Q: The target is a ricin B lectin domain-containing protein from Selaginella moellendorffii.

Target sequence: MDFSLAVRDDGVVLVPSNHHDDSQQWYKDMSWSTRVRDEKGFPAFALVNKATRKALKHATEELQQVLLVDYNPRVVDESVLWTVSEDMGSGFRTIRMASNIKLNLDAFRGDKRSGGVKDGTPAVLYRWKKQENQLWKIIPL

Starting minibinder: GPENPVEYYDEQGNVYLEYDLDDPEQRAQLLQDYPEMEEILRRAEREAARTGRPPRLRVPLNYEVRLVKDPRRQ

Predicted complex (target, then binder):
């Protein structure tokens, strides 16, 4: 069963994939990509939830759930800007803070040893641990 | 410039970048900026070869995605 990043009850979580559910669809906004790049030169983008119209925002500390904020595409807000790593196998990549690529999107306790991703697994900010619960495939619709 | 993708606007005002896939710098930039579109890029190249037209790909600056965990690794 596939799990997708979604918004539920104003929280960012993993849910069973359902392509009819706007809460697990996001706009990938590349309008800042020419002006903002991470330290390795990867272009920055925002992720704006289709259902709520809110942007995915960096948490302020490791292991905190990532945040949602009203998105203004006319004003650069580095706290909603992310980049992807290089391909780490089969199209899976990290999604990391554009301003600090050592911190990335993490499905909390979603690694195999911790029992895997479940419906409602929170998405948190965490340091890169070389674990599968920190790897994502971006699928254009 | 001619080394950069060209901005294109549709009737609704949506912004696209048009990549010239015969330009190796633009091709590399597309794959860096939109790694998830590699299969779409290769399909555009196959179509261009089939029709004899220049291989061009328009990518919206703002488009819908899903962010998925690998079920074999969960």

Every structure and outcome here comes from computation, not from laboratory measurement.

Do the binder mutations Pro35Ile and Glu36Asp raise, lower or preserve predicted binding?

A: They lower it sharply, so the starting design remains the current lead. The binder docks differently: position 35 moves from the target's Arg93 to Phe42 and Pro43, while Asp36 pairs with Arg93. Glu36's salt bridge to target Lys28 and its packing against Ile138 and Pro140 disappear.

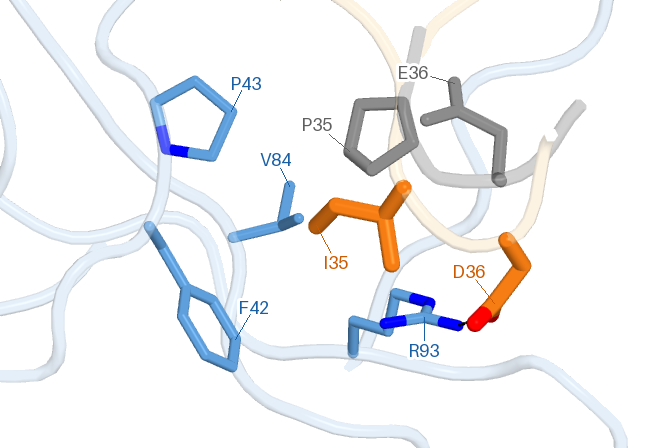
Glu36Asp and Pro35Ile near target Phe42, Pro43 and Arg93, with the old binder overlaid on the new pose, old side chains gray, new ones orange and target residues blue. These views use one predicted model apiece and draw its polar contacts as dashes; a bond that most other predictions lack is treated as absent in the text.

Q: True or false: Glu36His with Gln74Phe weakens predicted binding.

A: True, it becomes far weaker. Glu36 bridged to target Lys28, and Gln74 rested against target Phe3 and Val117. The variant has no reliable pose, so its contacts cannot explain the loss.

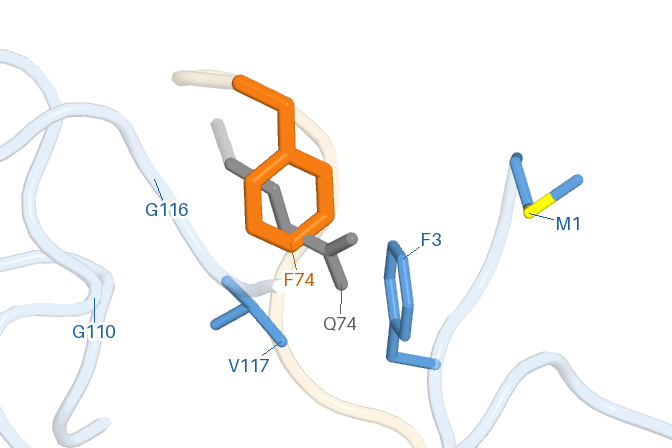
Gln74Phe with target Phe3 and Val117.

Q: Is it correct that Lys69Leu outperforms the current lead in predicted binding?

A: Correct, and it becomes the lead. Position 69, in the binder's fourth strand, keeps its backbone bond to target Phe3. Lysine hydrogen-bonded to the backbone of target Glu132, Asn133 and Leu135; leucine instead adds packing against Leu14, Ala107 and Val117. This largely hydrophobic pocket probably suits an uncharged side chain.

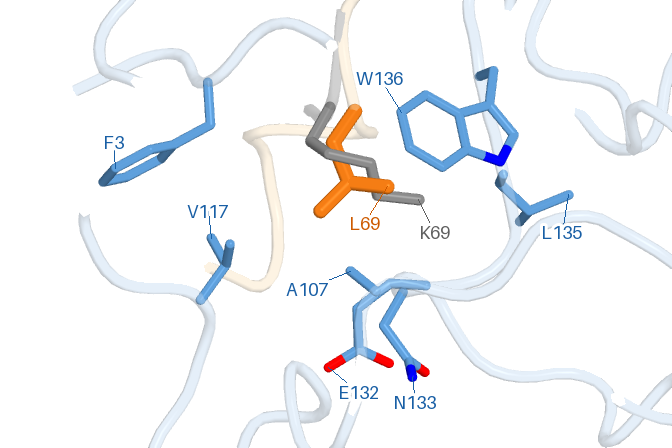
Lys69Leu among target Phe3, Ala107, Val117 and Trp136.

Q: What do Pro35Glu and Leu61Asn do to predicted binding?

A: They lower it greatly. In the binder's second helix, Glu35 turns proline's contact with target Arg93 into a salt bridge, but approaches the like-charged Asp87. Asn61 keeps the loop's backbone bond to target Met30. Repulsion or the loss of proline's rigidity may contribute, though neither mutation is isolated.

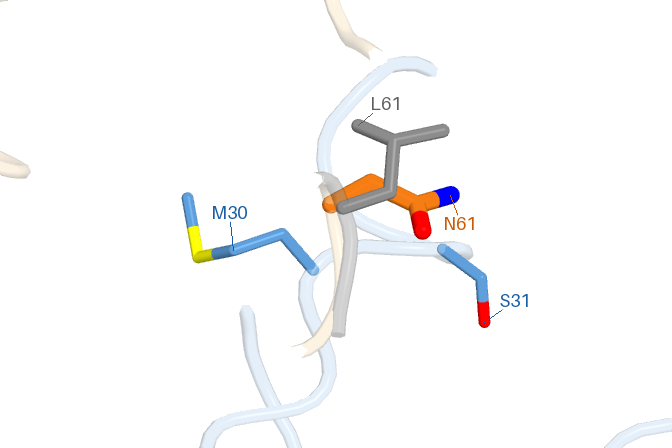
Leu61Asn beside target Met30 and Ser31.

Q: True or false: Asp33Tyr with Asp70Asn makes a weaker predicted binder.

A: False; binding barely shifts, and the lead stays. In the first helix, Tyr33 trades a salt bridge with target Arg37 for a hydrogen bond and adds packing on Met30. Asn70 retains aspartate's contacts with target Phe92, Glu132 and Leu135.

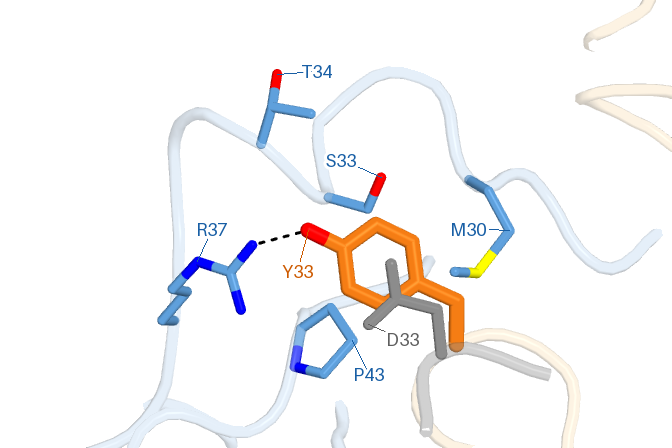
Asp33Tyr near target Met30, Arg37 and Pro43.

Q: Is Glu36His with Arg73Glu expected to outperform the current lead?

A: No, it underperforms badly. His36 still meets target Pro140 but loses Ile138 and the Lys28 salt bridge, plausibly because histidine is mostly uncharged. In the binder's tail, position 73 leaves target Glu132 and only grazes Lys112.

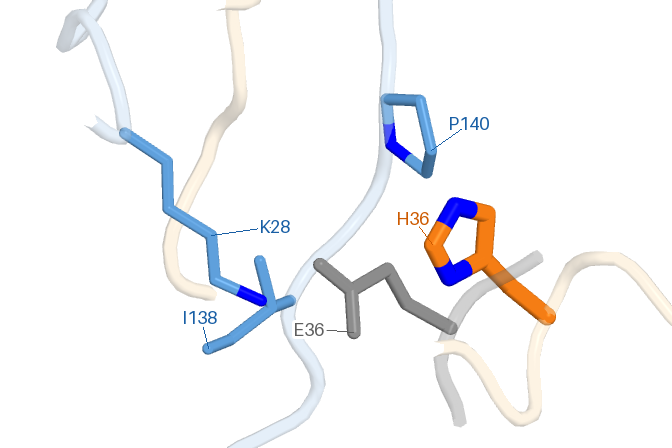
Glu36His with target Lys28, Ile138 and Pro140.

Q: Do Glu36Lys and Pro71Gly raise, lower or preserve predicted binding?

A: They lower it sharply. Lys36 cannot replace glutamate as a partner for the target's positive Lys28, and it only brushes Pro140. Gly71 gives up proline's packing on target Phe92. Either change could be costly.

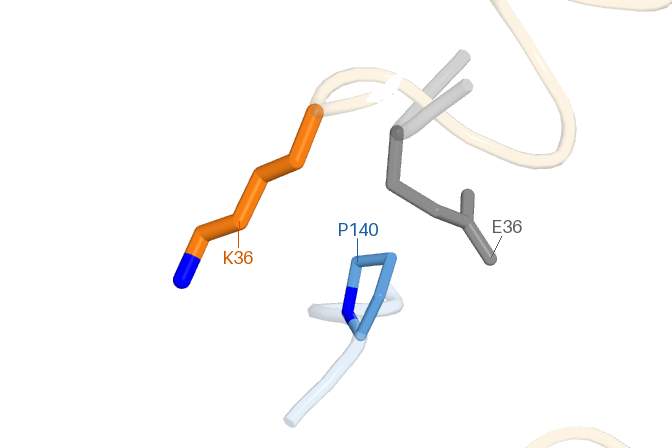
Glu36Lys near target Pro140, with the old binder overlaid on the new pose.

Q: True or false: Gln32Leu weakens predicted binding.

A: False; it hardly changes, and the lead stands. Glutamine skimmed target Arg37 and Gly41, whereas leucine lies against Phe42 and Pro43. The binder's neighboring Asp33 loses its salt bridge to target Arg37, perhaps offsetting the new packing.

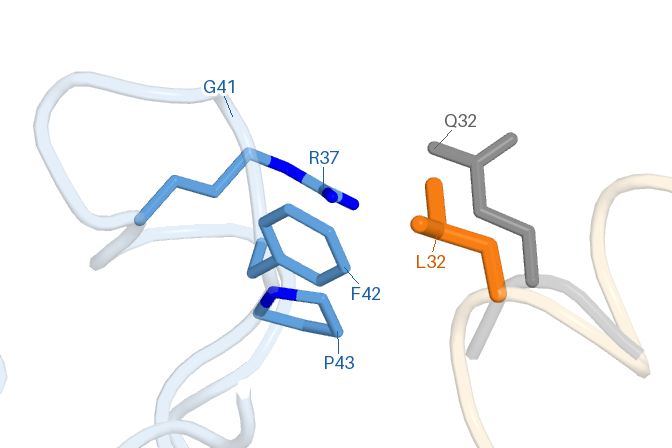
Gln32Leu near target Arg37, Phe42 and Pro43.

Q: Does Val65Ile beat the current lead in predicted binding?

A: No, it is on par and is not kept. Like valine, this strand residue bonds to the backbone of target Trp26 and packs against Trp26, Lys28 and Ile138, though it loses Ile139. The extra carbon apparently offers little.

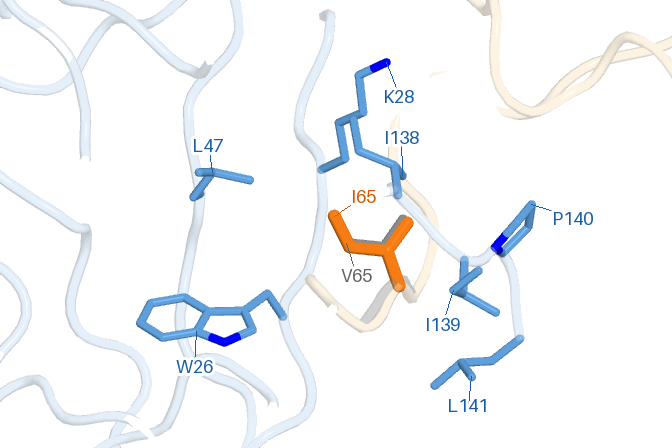
Val65Ile among target Trp26, Lys28 and Ile138.

Q: How do Pro35Asp and Glu64Thr affect predicted binding?

A: They lower it greatly. Asp35 forms a salt bridge with target Arg93 but, like Glu35 earlier, sits near Asp87. Thr64 keeps the strand's backbone bond to target Leu141 and touches Gln25, while losing Tyr27 and the Lys50 salt bridge. Both changes may worsen the charge match.

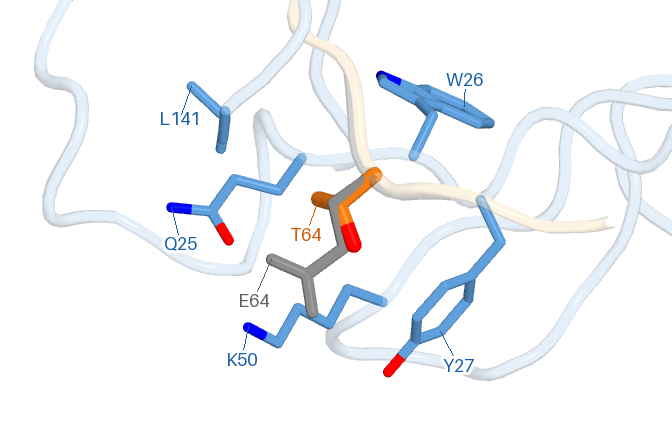
Glu64Thr near target Gln25, Tyr27, Lys50 and Leu141.

Q: True or false: Tyr63Leu with Asp70Asn makes a weaker predicted binder.

A: False, it becomes stronger, and both mutations enter the lead. Leu63 retains the strand's backbone bond to target Lys28 but drops tyrosine's additional hydrogen bond and its packing on Lys28 and Pro140. Asn70 keeps its contacts while removing a negative charge near target Glu132. That might help, but it brought no gain alongside Asp33Tyr, so the credit remains unassigned.

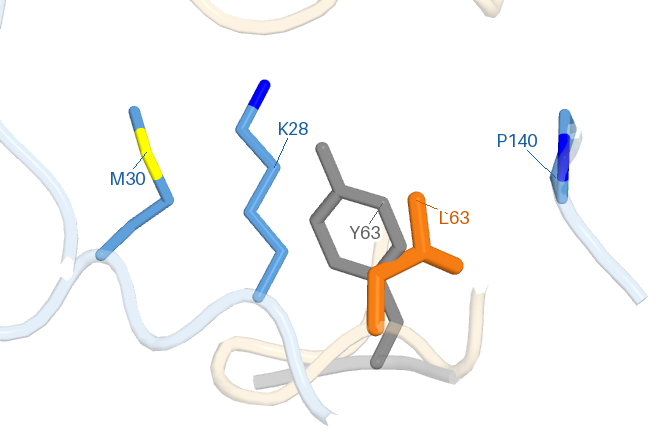
Tyr63Leu with target Lys28, Met30 and Pro140.

Q: Is it correct that Asn62Thr is predicted to outperform the current lead?

A: Incorrect; it falls far short. Asparagine touches target Tyr27 and Asp29, threonine only Tyr27. The binder's Tyr34 and Met37 also lose target contacts. Branching at the start of the strand may disturb the fit, though these small changes hardly explain so large a drop.

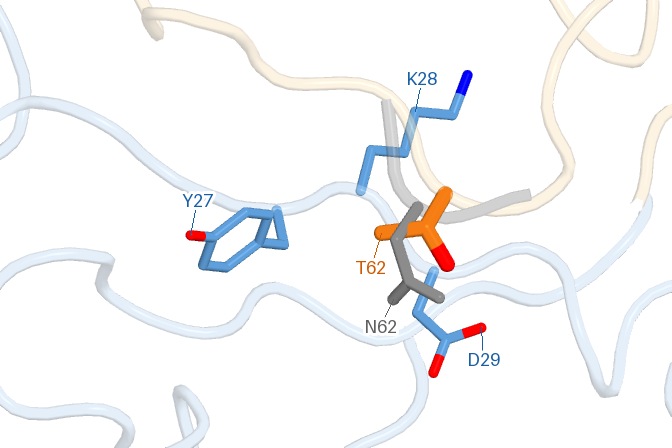
Asn62Thr beside target Tyr27 and Asp29.

Q: Do Asn4Pro and Val65Met raise, lower or preserve predicted binding?

A: They preserve it, leaving the lead unchanged. Near the binder's N-terminus, Pro4 loosens asparagine's contact with target Thr34. Met65 makes the same contacts as isoleucine did, suggesting that this site tolerates different hydrophobic shapes.

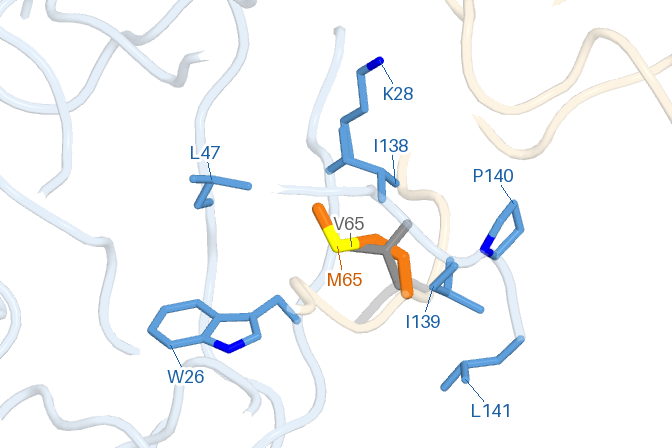
Val65Met among target Trp26, Lys28 and Ile138.

Q: True or false: Leu69Tyr weakens predicted binding.

A: True, it becomes weaker. Tyrosine gains a hydrogen bond to the backbone of target Gly110 but abandons Leu14 and Ala107, and the binder's Asn70 loses its backbone bond to target Leu135. The ring probably fits the pocket less well than leucine.

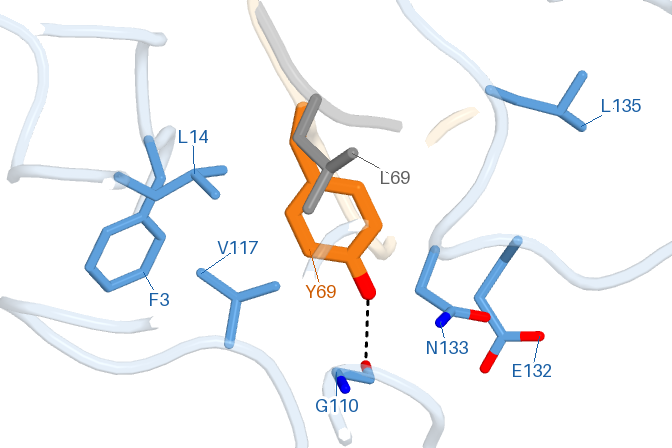
Leu69Tyr near target Leu14, Gly110 and Val117.

Q: Is Gln32Ala with Glu36Val expected to outperform the current lead?

A: No, it does far worse. Ala32 loses glutamine's hydrogen bond to target Gly41 and its packing on Pro43. Val36 retains target Pro140 but neither Ile138 nor the Lys28 salt bridge. Glu36 looks important, although each replacement so far has come with a second mutation.

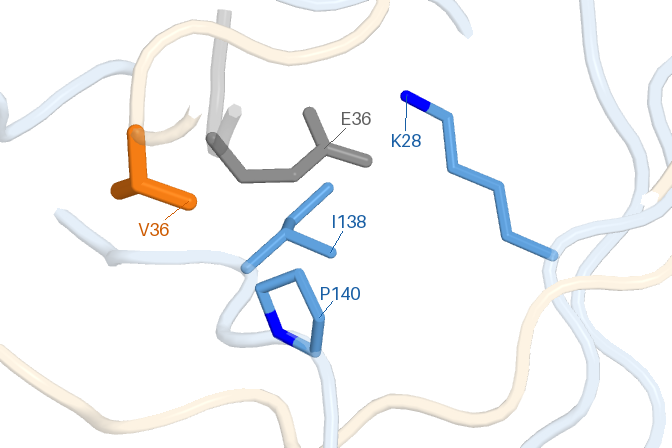
Glu36Val with target Lys28, Ile138 and Pro140.

Q: What does Met37Pro do to predicted binding?

A: It lowers it sharply. Methionine's contact with target Pro140 vanishes, as do the binder's Glu36 contacts with target Lys28, Ile138 and Pro140. Other variants shed the methionine contact harmlessly, so the likelier cause is proline distorting the second helix and displacing Glu36.

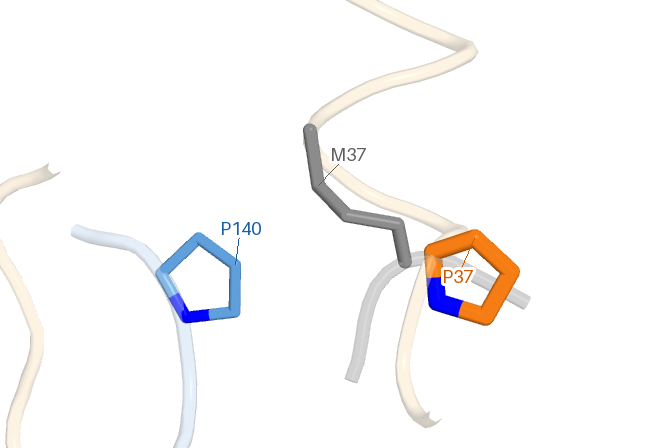
Met37Pro near target Pro140.

Q: True or false: Asn70Ser makes a weaker predicted binder.

A: False; binding barely moves, and asparagine stays. Serine keeps this loop's packing on target Phe92, Glu132 and Leu135, along with the backbone bond to Leu135. Either small polar residue seems adequate.

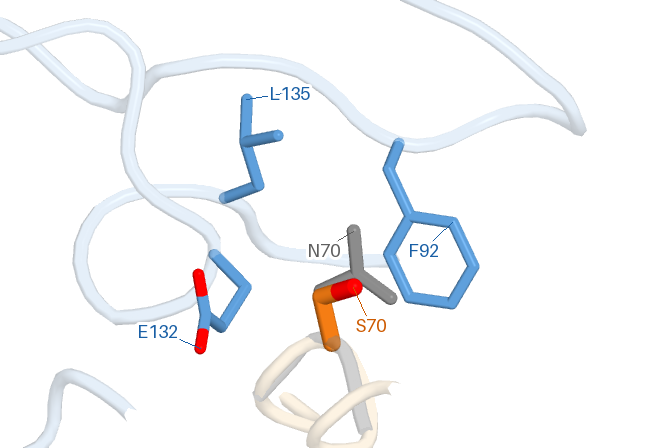
Asn70Ser with target Phe92, Glu132 and Leu135.

Q: Does Leu63Ile outperform the current lead in predicted binding?

A: No, it underperforms. Both residues make the same backbone bond to target Lys28, so direct contacts do not explain the difference. The binder's Tyr34 and Met37 lose their packing on target Lys28 and Pro140, hinting that isoleucine's branching shifts nearby residues.

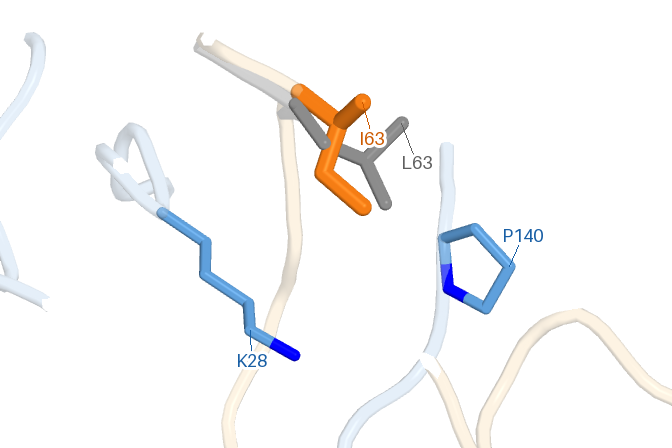
Leu63Ile near target Lys28 and Pro140.

Q: Do Tyr16Lys and Val65Thr raise, lower or preserve predicted binding?

A: They raise it, and both join the lead. In the second strand, Lys16 just reaches target Thr34, where tyrosine had no stable contact. Thr65 packs less widely than valine, retaining target Ile138, but adds a hydrogen bond to the Trp26 backbone. Its hydroxyl may satisfy a polar group that isoleucine and methionine cannot, though Lys16 could also contribute.

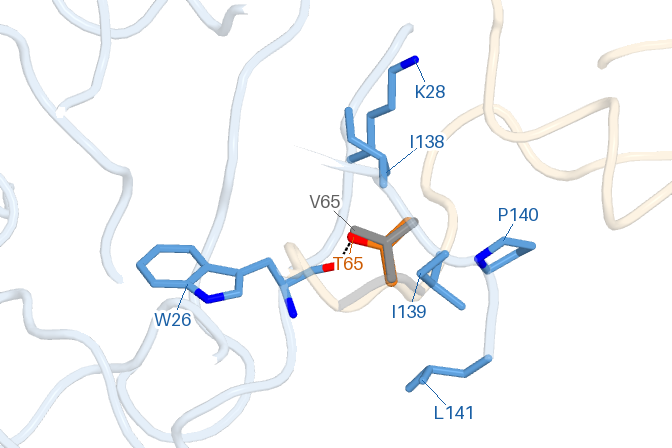
Val65Thr with target Trp26, Lys28 and Ile138.

Q: Which design is best overall?

A: This last variant, carrying Tyr16Lys, Tyr63Leu, Val65Thr, Lys69Leu and Asp70Asn. It is predicted to bind far better than the starting design, with a confidently modelled interface.

Final sequence: GPENPVEYYDEQGNVKLEYDLDDPEQRAQLLQDYPEMEEILRRAEREAARTGRPPRLRVPLNLETRLVLNPRRQ

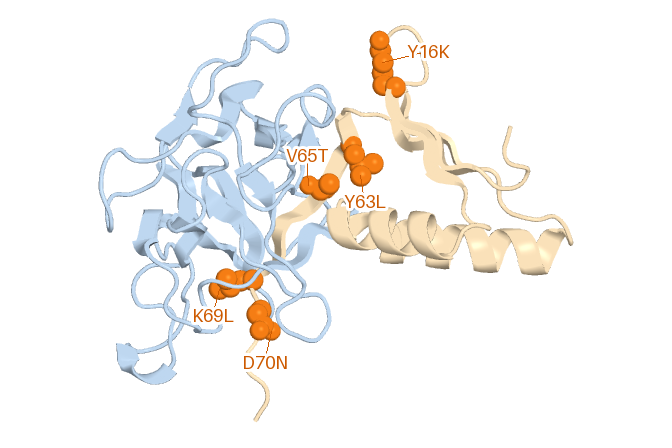
The final complex, with the target pale blue, the binder pale orange and side chains that differ from the start as orange spheres.

Q: What does this target want from a binder?

A: The predictions favor an extended segment, binder residues 61 to 70, making backbone hydrogen bonds to the target's Phe3, Leu5, Trp26, Lys28, Met30 and C-terminal stretch. Along it, Leu67 sits among hydrophobic target residues, and position 69 prefers leucine to lysine or tyrosine. Position 62 favors asparagine over threonine, and 63 leucine over isoleucine. Position 65 accepts hydrophobic residues or, in the best design, a hydrogen-bonding threonine, while 70 takes small polar ones.

Beside that strand, the predictions favor an intact second helix with Pro35 against target Arg93 and Glu36 paired with target Lys28, plus Glu64 on the strand facing target Lys50. That evidence comes mostly from paired mutations. They argue against proline at 37 and, less directly, against acidic residues at 35, reversing or removing the charge at 36, and shortening the side chain there.